# Side-chain changes in a minibinder against a Leptospira response receiver

The starting design was a 64-residue minibinder with two helices joined by a loop, and it could not be placed reliably on its target, a putative response receiver from Leptospira.

Target sequence: MSQKKALIVDDSTVTRLMIRKIISEEYPNWEILEAESADKAKSILPDHPDIDLFSLDQNMPGTLSGLDLVENLKSNYPKSKIVLITANIQDAIKNKAKDLGILFIEKPITRDKLIPLLETI

Starting design: NPNVERDIREFIEQTRMYTDYFLRFLRRHREDGGDDEEVIRRFREFFWEFNELEEEFLEHLRRQ

Every structure and binding outcome described here was computed, and none was measured. Each step was made from the best design so far and compared with it. Residues belong to the binder unless assigned to the target.

## Asn3Arg/Glu52Ser/Glu56Leu

The first step changed Asn3 in helix 1 and two glutamates in helix 2, none with assignable contacts. Predicted binding became much stronger, and all three changes were kept. Ser52 lay against target Met18 and Lys21, and Leu56 against target Leu17 and Lys21, while Arg3 had no consistent partner. Removing two acids from beside a largely hydrophobic patch probably helped, although the step did not separate the changes.

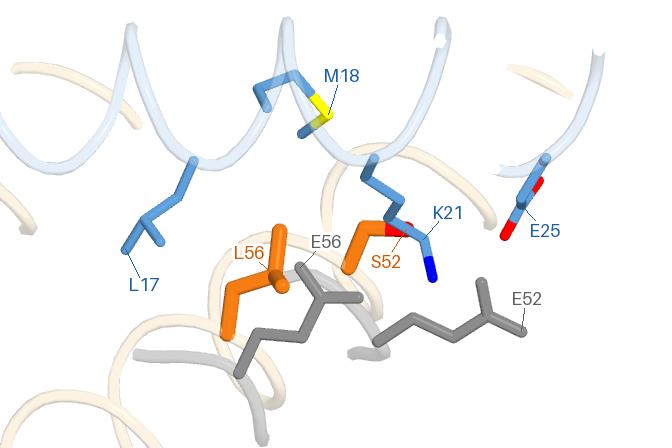
Glu52Ser/Glu56Leu, with old side chains in gray, new ones in orange, and target Leu17, Met18, Lys21 and Glu25 in blue. These views use one predicted model apiece and draw its polar contacts as dashes; the text goes by what most predictions agree on, which may be fewer bonds.

## Gln14Tyr/Arg24Asn/His60Thr

In helix 1, Gln14 touched target Val14 and Arg24 formed a salt bridge with target Glu106; His60, in helix 2, touched target Thr13. Replacing all three made the modelled interface deteriorate sharply. Tyr14 reached further, to target Met18, Pro108 and the Ile109 backbone, but the bridge disappeared and Thr60 made only glancing contact. The binder shifted, perhaps to accommodate the ring, and Glu10 lost hydrogen bonds to target Ser12 and Val14.

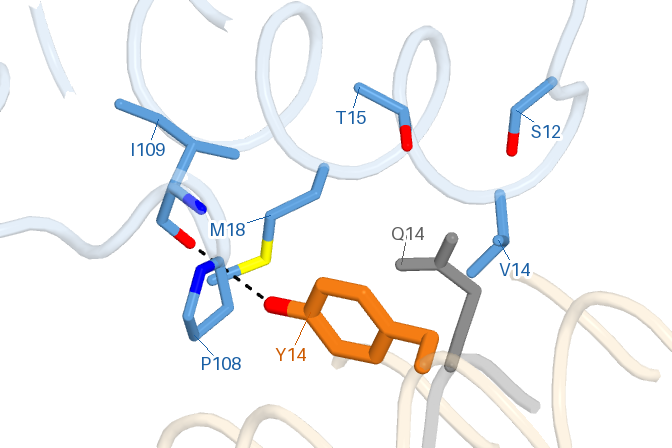
Gln14Tyr among target Ser12, Val14, Thr15, Met18, Pro108 and Ile109.

## Phe50Met

Phe50, in helix 2, had no lasting contact with the target. With methionine there, predicted binding was stronger, and the change was carried forward. Met50 had no target partner either, so the contacts did not explain the gain.

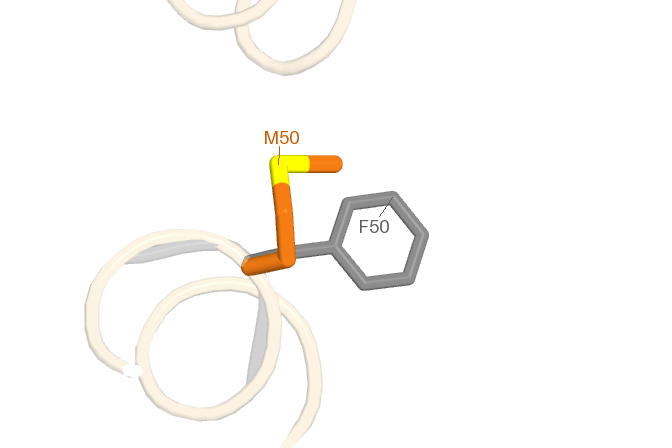
Phe50Met, with no target residue close enough to draw.

## Glu10Gln/Tyr18Met/Glu45Arg

In helix 1, Glu10 hydrogen-bonded to target Ser12 and the backbone of Thr13 and Val14, while Tyr18 covered target Pro108 and Ile109 and bonded to the latter's backbone. Glu45, in helix 2, paired with target Arg111. The triple change left predicted binding much weaker. Gln10 bonded instead to the backbone of target Asp11 and Thr13, Met18 of the binder kept only target Pro108, and Arg45 lost the salt bridge. Any of these disrupted polar contacts could have contributed.

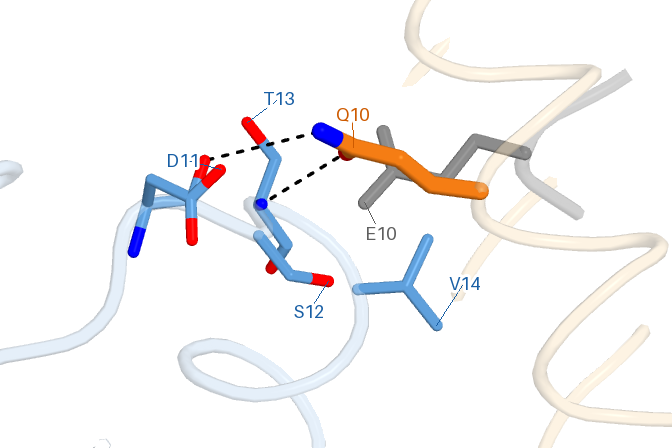
Glu10Gln beside target Asp11, Ser12, Thr13 and Val14.

## Phe47Val

Phe47, another helix 2 residue without a regular target partner, was shortened to valine. Predicted binding was essentially unchanged, and the variant was not adopted. Val47 also stayed off the target, suggesting that the interface did not need the ring.

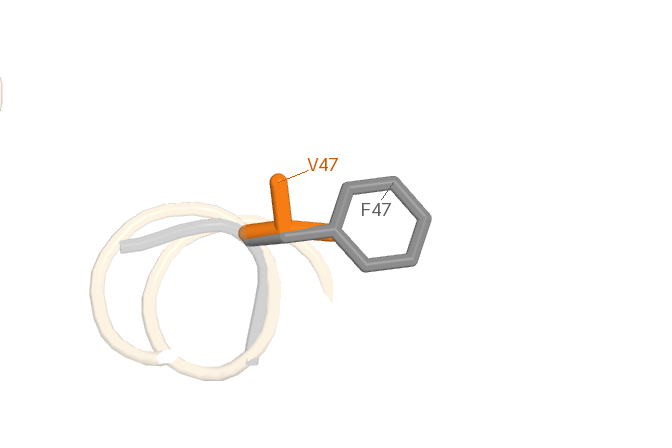
Phe47Val, with no target residue in drawing range.

## Phe11Tyr/Trp48Arg/Leu56Met

Phe11, in helix 1, made no persistent target contact. In helix 2, Trp48 nestled among target Met18, Lys21, Ile22 and Arg111, and Leu56 touched target Leu17 and Lys21. The modelled interface deteriorated when they were changed together. Tyr11 met target Val14 and Met56 added target Arg20, but Arg48 disengaged, and the binder moved, loosening Glu10. Loss of the broad tryptophan surface was a plausible cause.

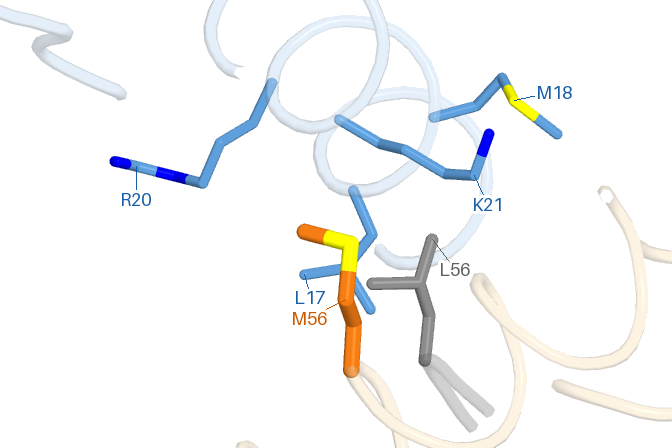
Leu56Met near target Leu17, Met18, Arg20 and Lys21.

## Trp48Arg/Ser52Glu

This step combined arginine at position 48 with the original glutamate at 52, replacing two residues that both touched target Met18 and Lys21. Predicted binding was far weaker. The binder shifted, Arg48 found no partner, and Glu10 lost hydrogen bonds. Glu52 bridged to target Lys21 but also approached target Glu25, whose like charge may have offset that attraction.

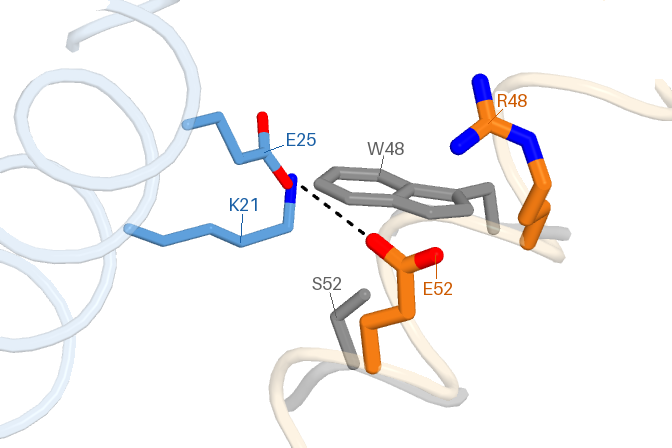
Trp48Arg/Ser52Glu near target Lys21 and Glu25, with the old binder superposed on the new pose.

## Tyr21Glu/Asp35Ser/Leu56Ile

Tyr21, in helix 1, rested on target Pro108, Thr110 and Lys113; the loop residue Asp35 had no target partner; and Leu56 touched target Leu17 and Lys21. After these changes the modelled interface was about as good as before, and they were not kept. Glu21 retained target Pro108 and bridged to Lys113, Ile56 met target Leu17 and Met18, and Ser35 stayed clear. The new salt bridge may have compensated for the one that Arg24 lost with target Glu106.

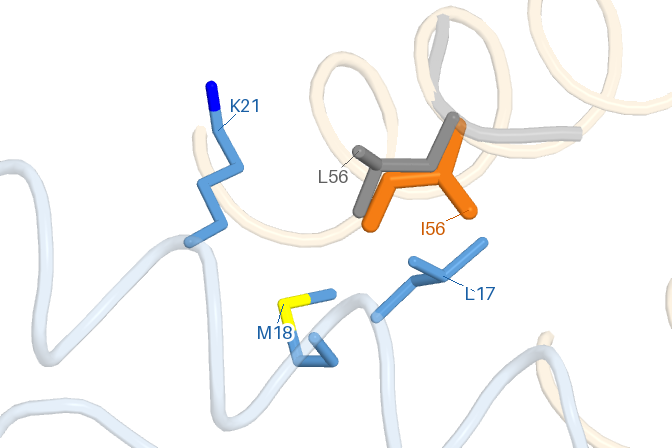
Leu56Ile against target Leu17, Met18 and Lys21.

## Arg41Asn

Arg41, in helix 2, formed a salt bridge with target Asp112. Changing it alone to asparagine made predicted binding much weaker. Asn41 did not engage the target, and the distant Glu10 lost its bonds to target Ser12 and Thr13. The long, positive side chain probably helped to hold the whole binder in register.

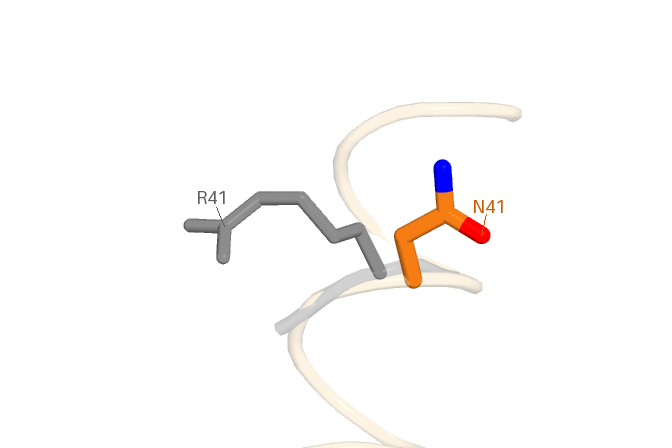
Arg41Asn, with the old binder superposed on the new pose and no target residue near enough to show.

## Glu45Tyr/Trp48Gln

Glu45 paired with target Arg111, and Trp48, one turn along, spanned that arginine and target Met18, Lys21 and Ile22. With tyrosine and glutamine in their places, the modelled interface deteriorated. Tyr45 only grazed target Arg111, Gln48 made no lasting contact, and the binder shifted at the expense of Glu10. The new ring apparently replaced neither the charge pair nor the tryptophan's packing.

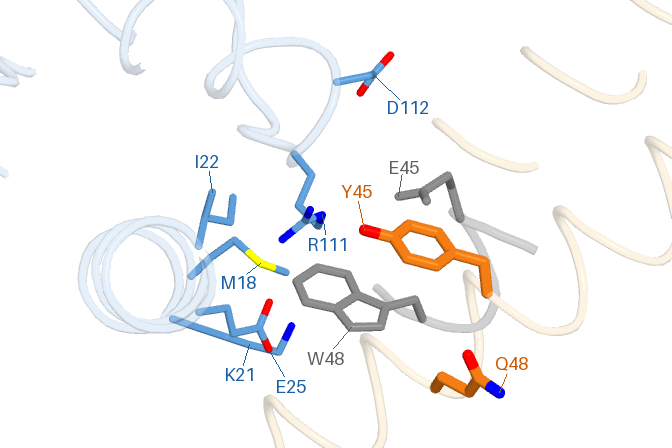
Glu45Tyr/Trp48Gln with target Met18, Lys21, Ile22, Glu25, Arg111 and Asp112.

## Trp48Arg

Here Trp48, seated against target Met18, Lys21, Ile22 and Arg111, was changed by itself. Predicted binding was weaker. Arg48 held none of those contacts, and the binder moved, again loosening Glu10. This site seemed to favor a large nonpolar face over either polar replacement. The decline was smaller than with Trp48Arg/Ser52Glu, implying that Glu52 had carried its own cost there.

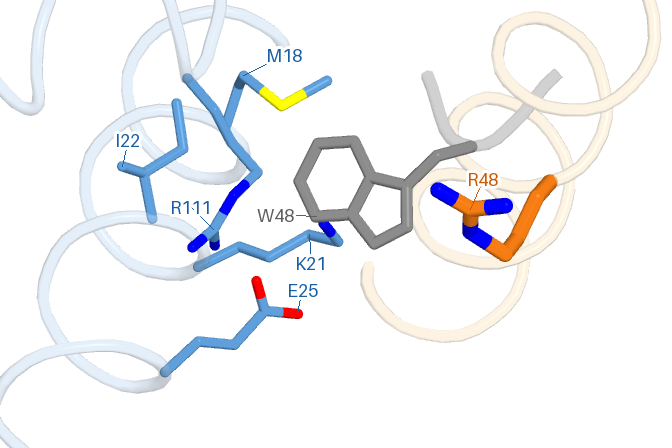
Trp48Arg among target Met18, Lys21, Ile22, Glu25 and Arg111.

## Gln14Arg/Leu53Lys

Gln14 touched target Val14 and hydrogen-bonded to target Thr15, while Leu53, in helix 2, lay on target Met18. Making both positive gave far weaker predicted binding. The variant could not be placed with confidence, so its contacts were unknown. Burying charges against hydrophobic side chains was a possible cause.

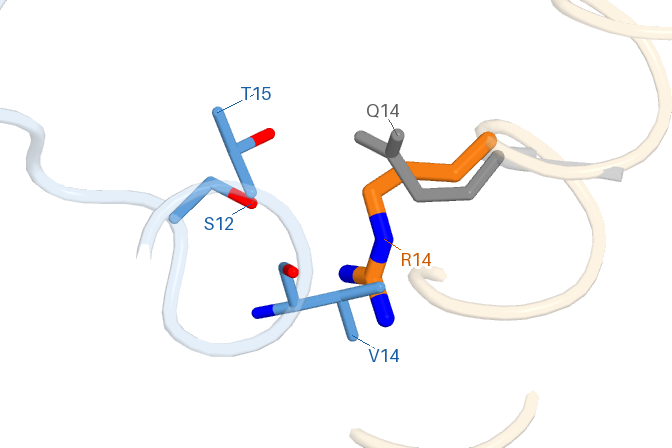
Gln14Arg near target Ser12, Val14 and Thr15, with the variant superposed on the earlier design's pose.

## Ile12Pro/Phe47Val

Neither Ile12, in helix 1, nor Phe47 consistently touched the target. The modelled interface improved when both were changed, and this became the best design so far. The new residues also stayed off the target, but Asp7 gained a hydrogen bond to target Thr13 and Phe11 met target Val14, while Glu49 and His60 lost packing. Since Phe47Val alone had been neutral, proline was the likelier contributor. It usually disrupts helices, and here a local distortion may have brought its neighbors closer to the target.

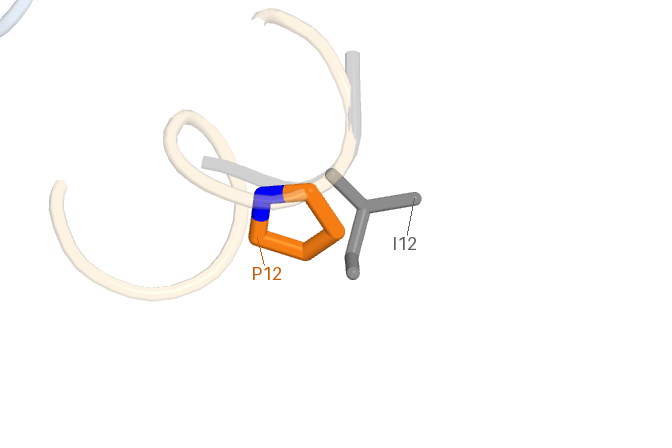
Ile12Pro, with no target residue close enough to appear.

## Glu10Arg/Tyr18Ala/Glu49Gln

Glu10 bonded to target Ser12, Thr13 and Val14; Tyr18 covered target Met18, Pro108 and Ile109; and Glu49, in helix 2, brushed target Met18 and Thr110. Predicted binding was much weaker after their replacement. Arg10 bridged to target Asp11 but lost the original hydrogen bonds, Ala18 scarcely reached target Pro108, and Gln49 remained peripheral. The new bridge apparently could not make up for the lost bonds and aromatic packing.

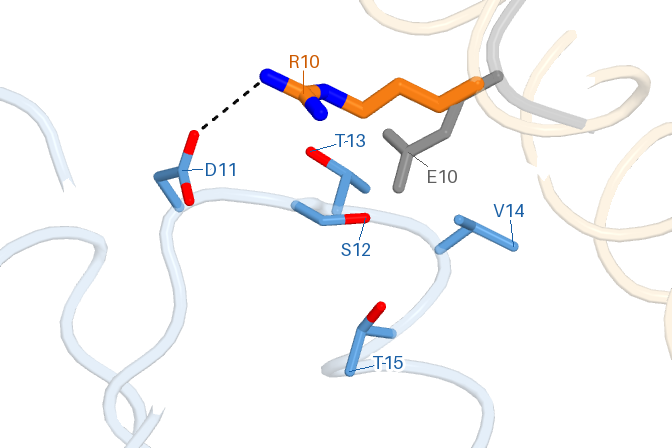
Glu10Arg beside target residues Asp11 to Thr15.

## Leu53Ile

Leu53, which rested on target Met18, was exchanged for its isomer. The modelled interface deteriorated. Ile53 hardly reached that methionine, and Leu56 lost contact with target Lys21. Isoleucine is similarly hydrophobic but branches nearer the backbone, so shape probably mattered here.

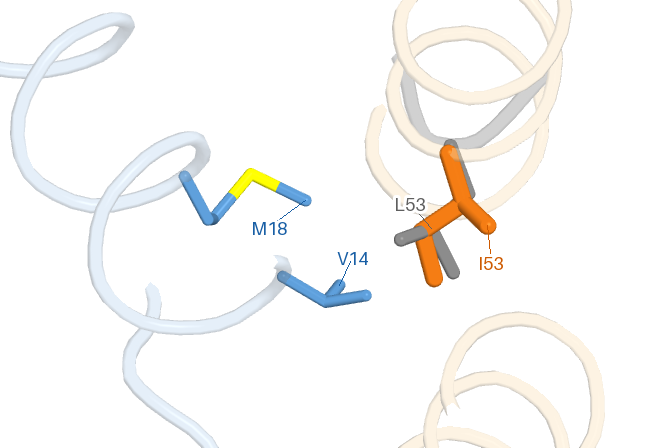
Leu53Ile near target Val14 and Met18.

## Gln14Ile/Tyr21Glu/Trp48Arg

This step spanned the interface, changing Gln14 at target Val14 and Thr15, Tyr21 on the target's Pro108 loop, and Trp48 beside target Met18 and Ile22. The result was far weaker predicted binding. Ile14 kept its packing without the hydrogen bond, Glu21 bridged to target Lys113, and Arg48 approached the like charge of target Arg111. Glu10 also lost its bonds to the target backbone, so several penalties probably accumulated.

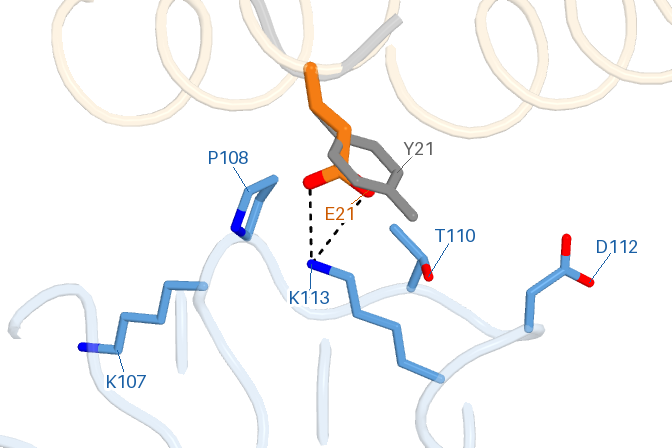
Tyr21Glu with target Lys107, Pro108, Thr110, Asp112 and Lys113.

## Glu10Phe

Glu10, hydrogen-bonded to target Ser12 and the backbone of Thr13 and Val14, became phenylalanine. The modelled interface deteriorated markedly. Phe10 merely skimmed target Val14, and Asp7 lost its hold on target Thr13. A target helix begins here, and the exposed backbone amides of a first helical turn suit a carboxylate. That would explain why variants with glutamine, arginine and phenylalanine all fared poorly.

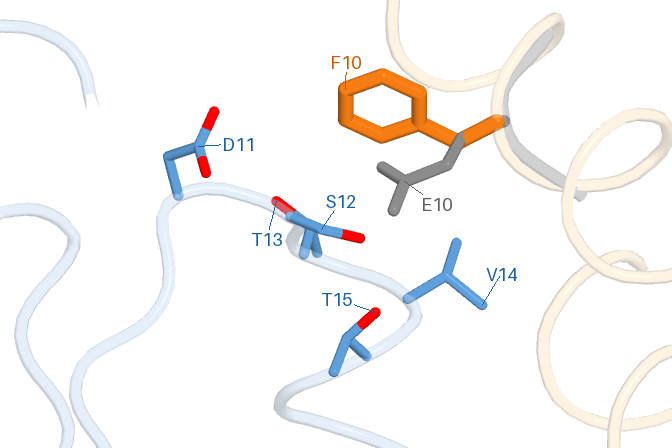
Glu10Phe beside target residues Asp11 to Thr15.

## Leu53Phe/Glu55Leu

In helix 2, Leu53 touched target Met18 and Glu55 formed a salt bridge with target Lys21. With both changed, predicted binding was much weaker. No reliable placement emerged from which to read contacts. Crowding by the ring, loss of the charge pair, or both may have been responsible.

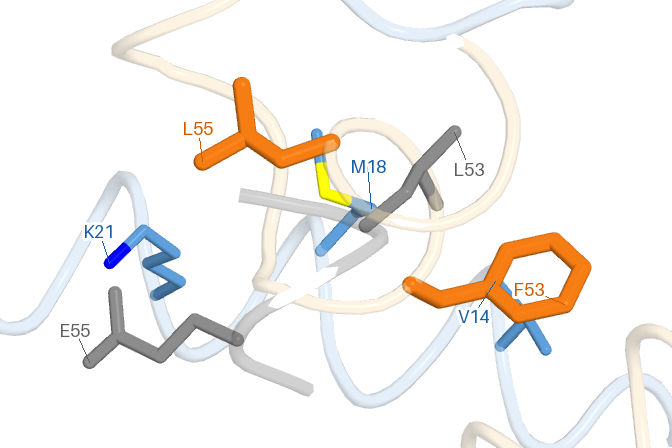
Leu53Phe/Glu55Leu near target Val14, Met18 and Lys21, with the variant superposed on the earlier design's pose.

## Asn3Arg/Ile12Pro/Phe47Val/Phe50Met/Glu52Ser/Glu56Leu

The best design overall carried these six changes. Its interface was confidently modelled, and its predicted binding was far stronger than that of the start.

Final design: NPRVERDIREFPEQTRMYTDYFLRFLRRHREDGGDDEEVIRRFREFVWEMNSLEELFLEHLRRQ

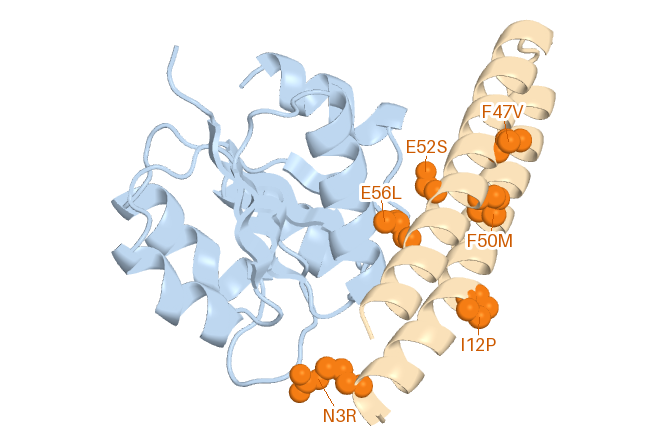
The final complex, with the target in pale blue, the binder in pale orange, and side chains differing from the start as orange spheres.

On helix 1, the predictions favored glutamate at position 10 to cap the target helix beginning at Thr13, supported by hydrogen bonds from Asp7 and Gln14. Met17, Tyr18 and Tyr21 covered the target loop around Pro108. Tyr18 supplied both a ring and a backbone hydrogen bond, although it was never changed alone, while position 21 tolerated glutamate in one combination.

On helix 2, they favored close packing around target Met18: a large aromatic at 48, a small uncharged residue at 52, leucine at 53 and an aliphatic side chain at 56. Salt bridges lined the edges, joining Arg24, Glu45 and Glu55 to target Glu106, Arg111 and Lys21, respectively. An arginine facing target Asp112 was also favored, supplied earlier by Arg41 and in the final model by Arg42.

The predictions argued against removing the Glu10 carboxylate or that arginine, placing polar residues at 48 or glutamate at 52, and reshaping Leu53. A new salt bridge was no assurance of stronger predicted binding when existing packing or hydrogen bonds were lost along with it.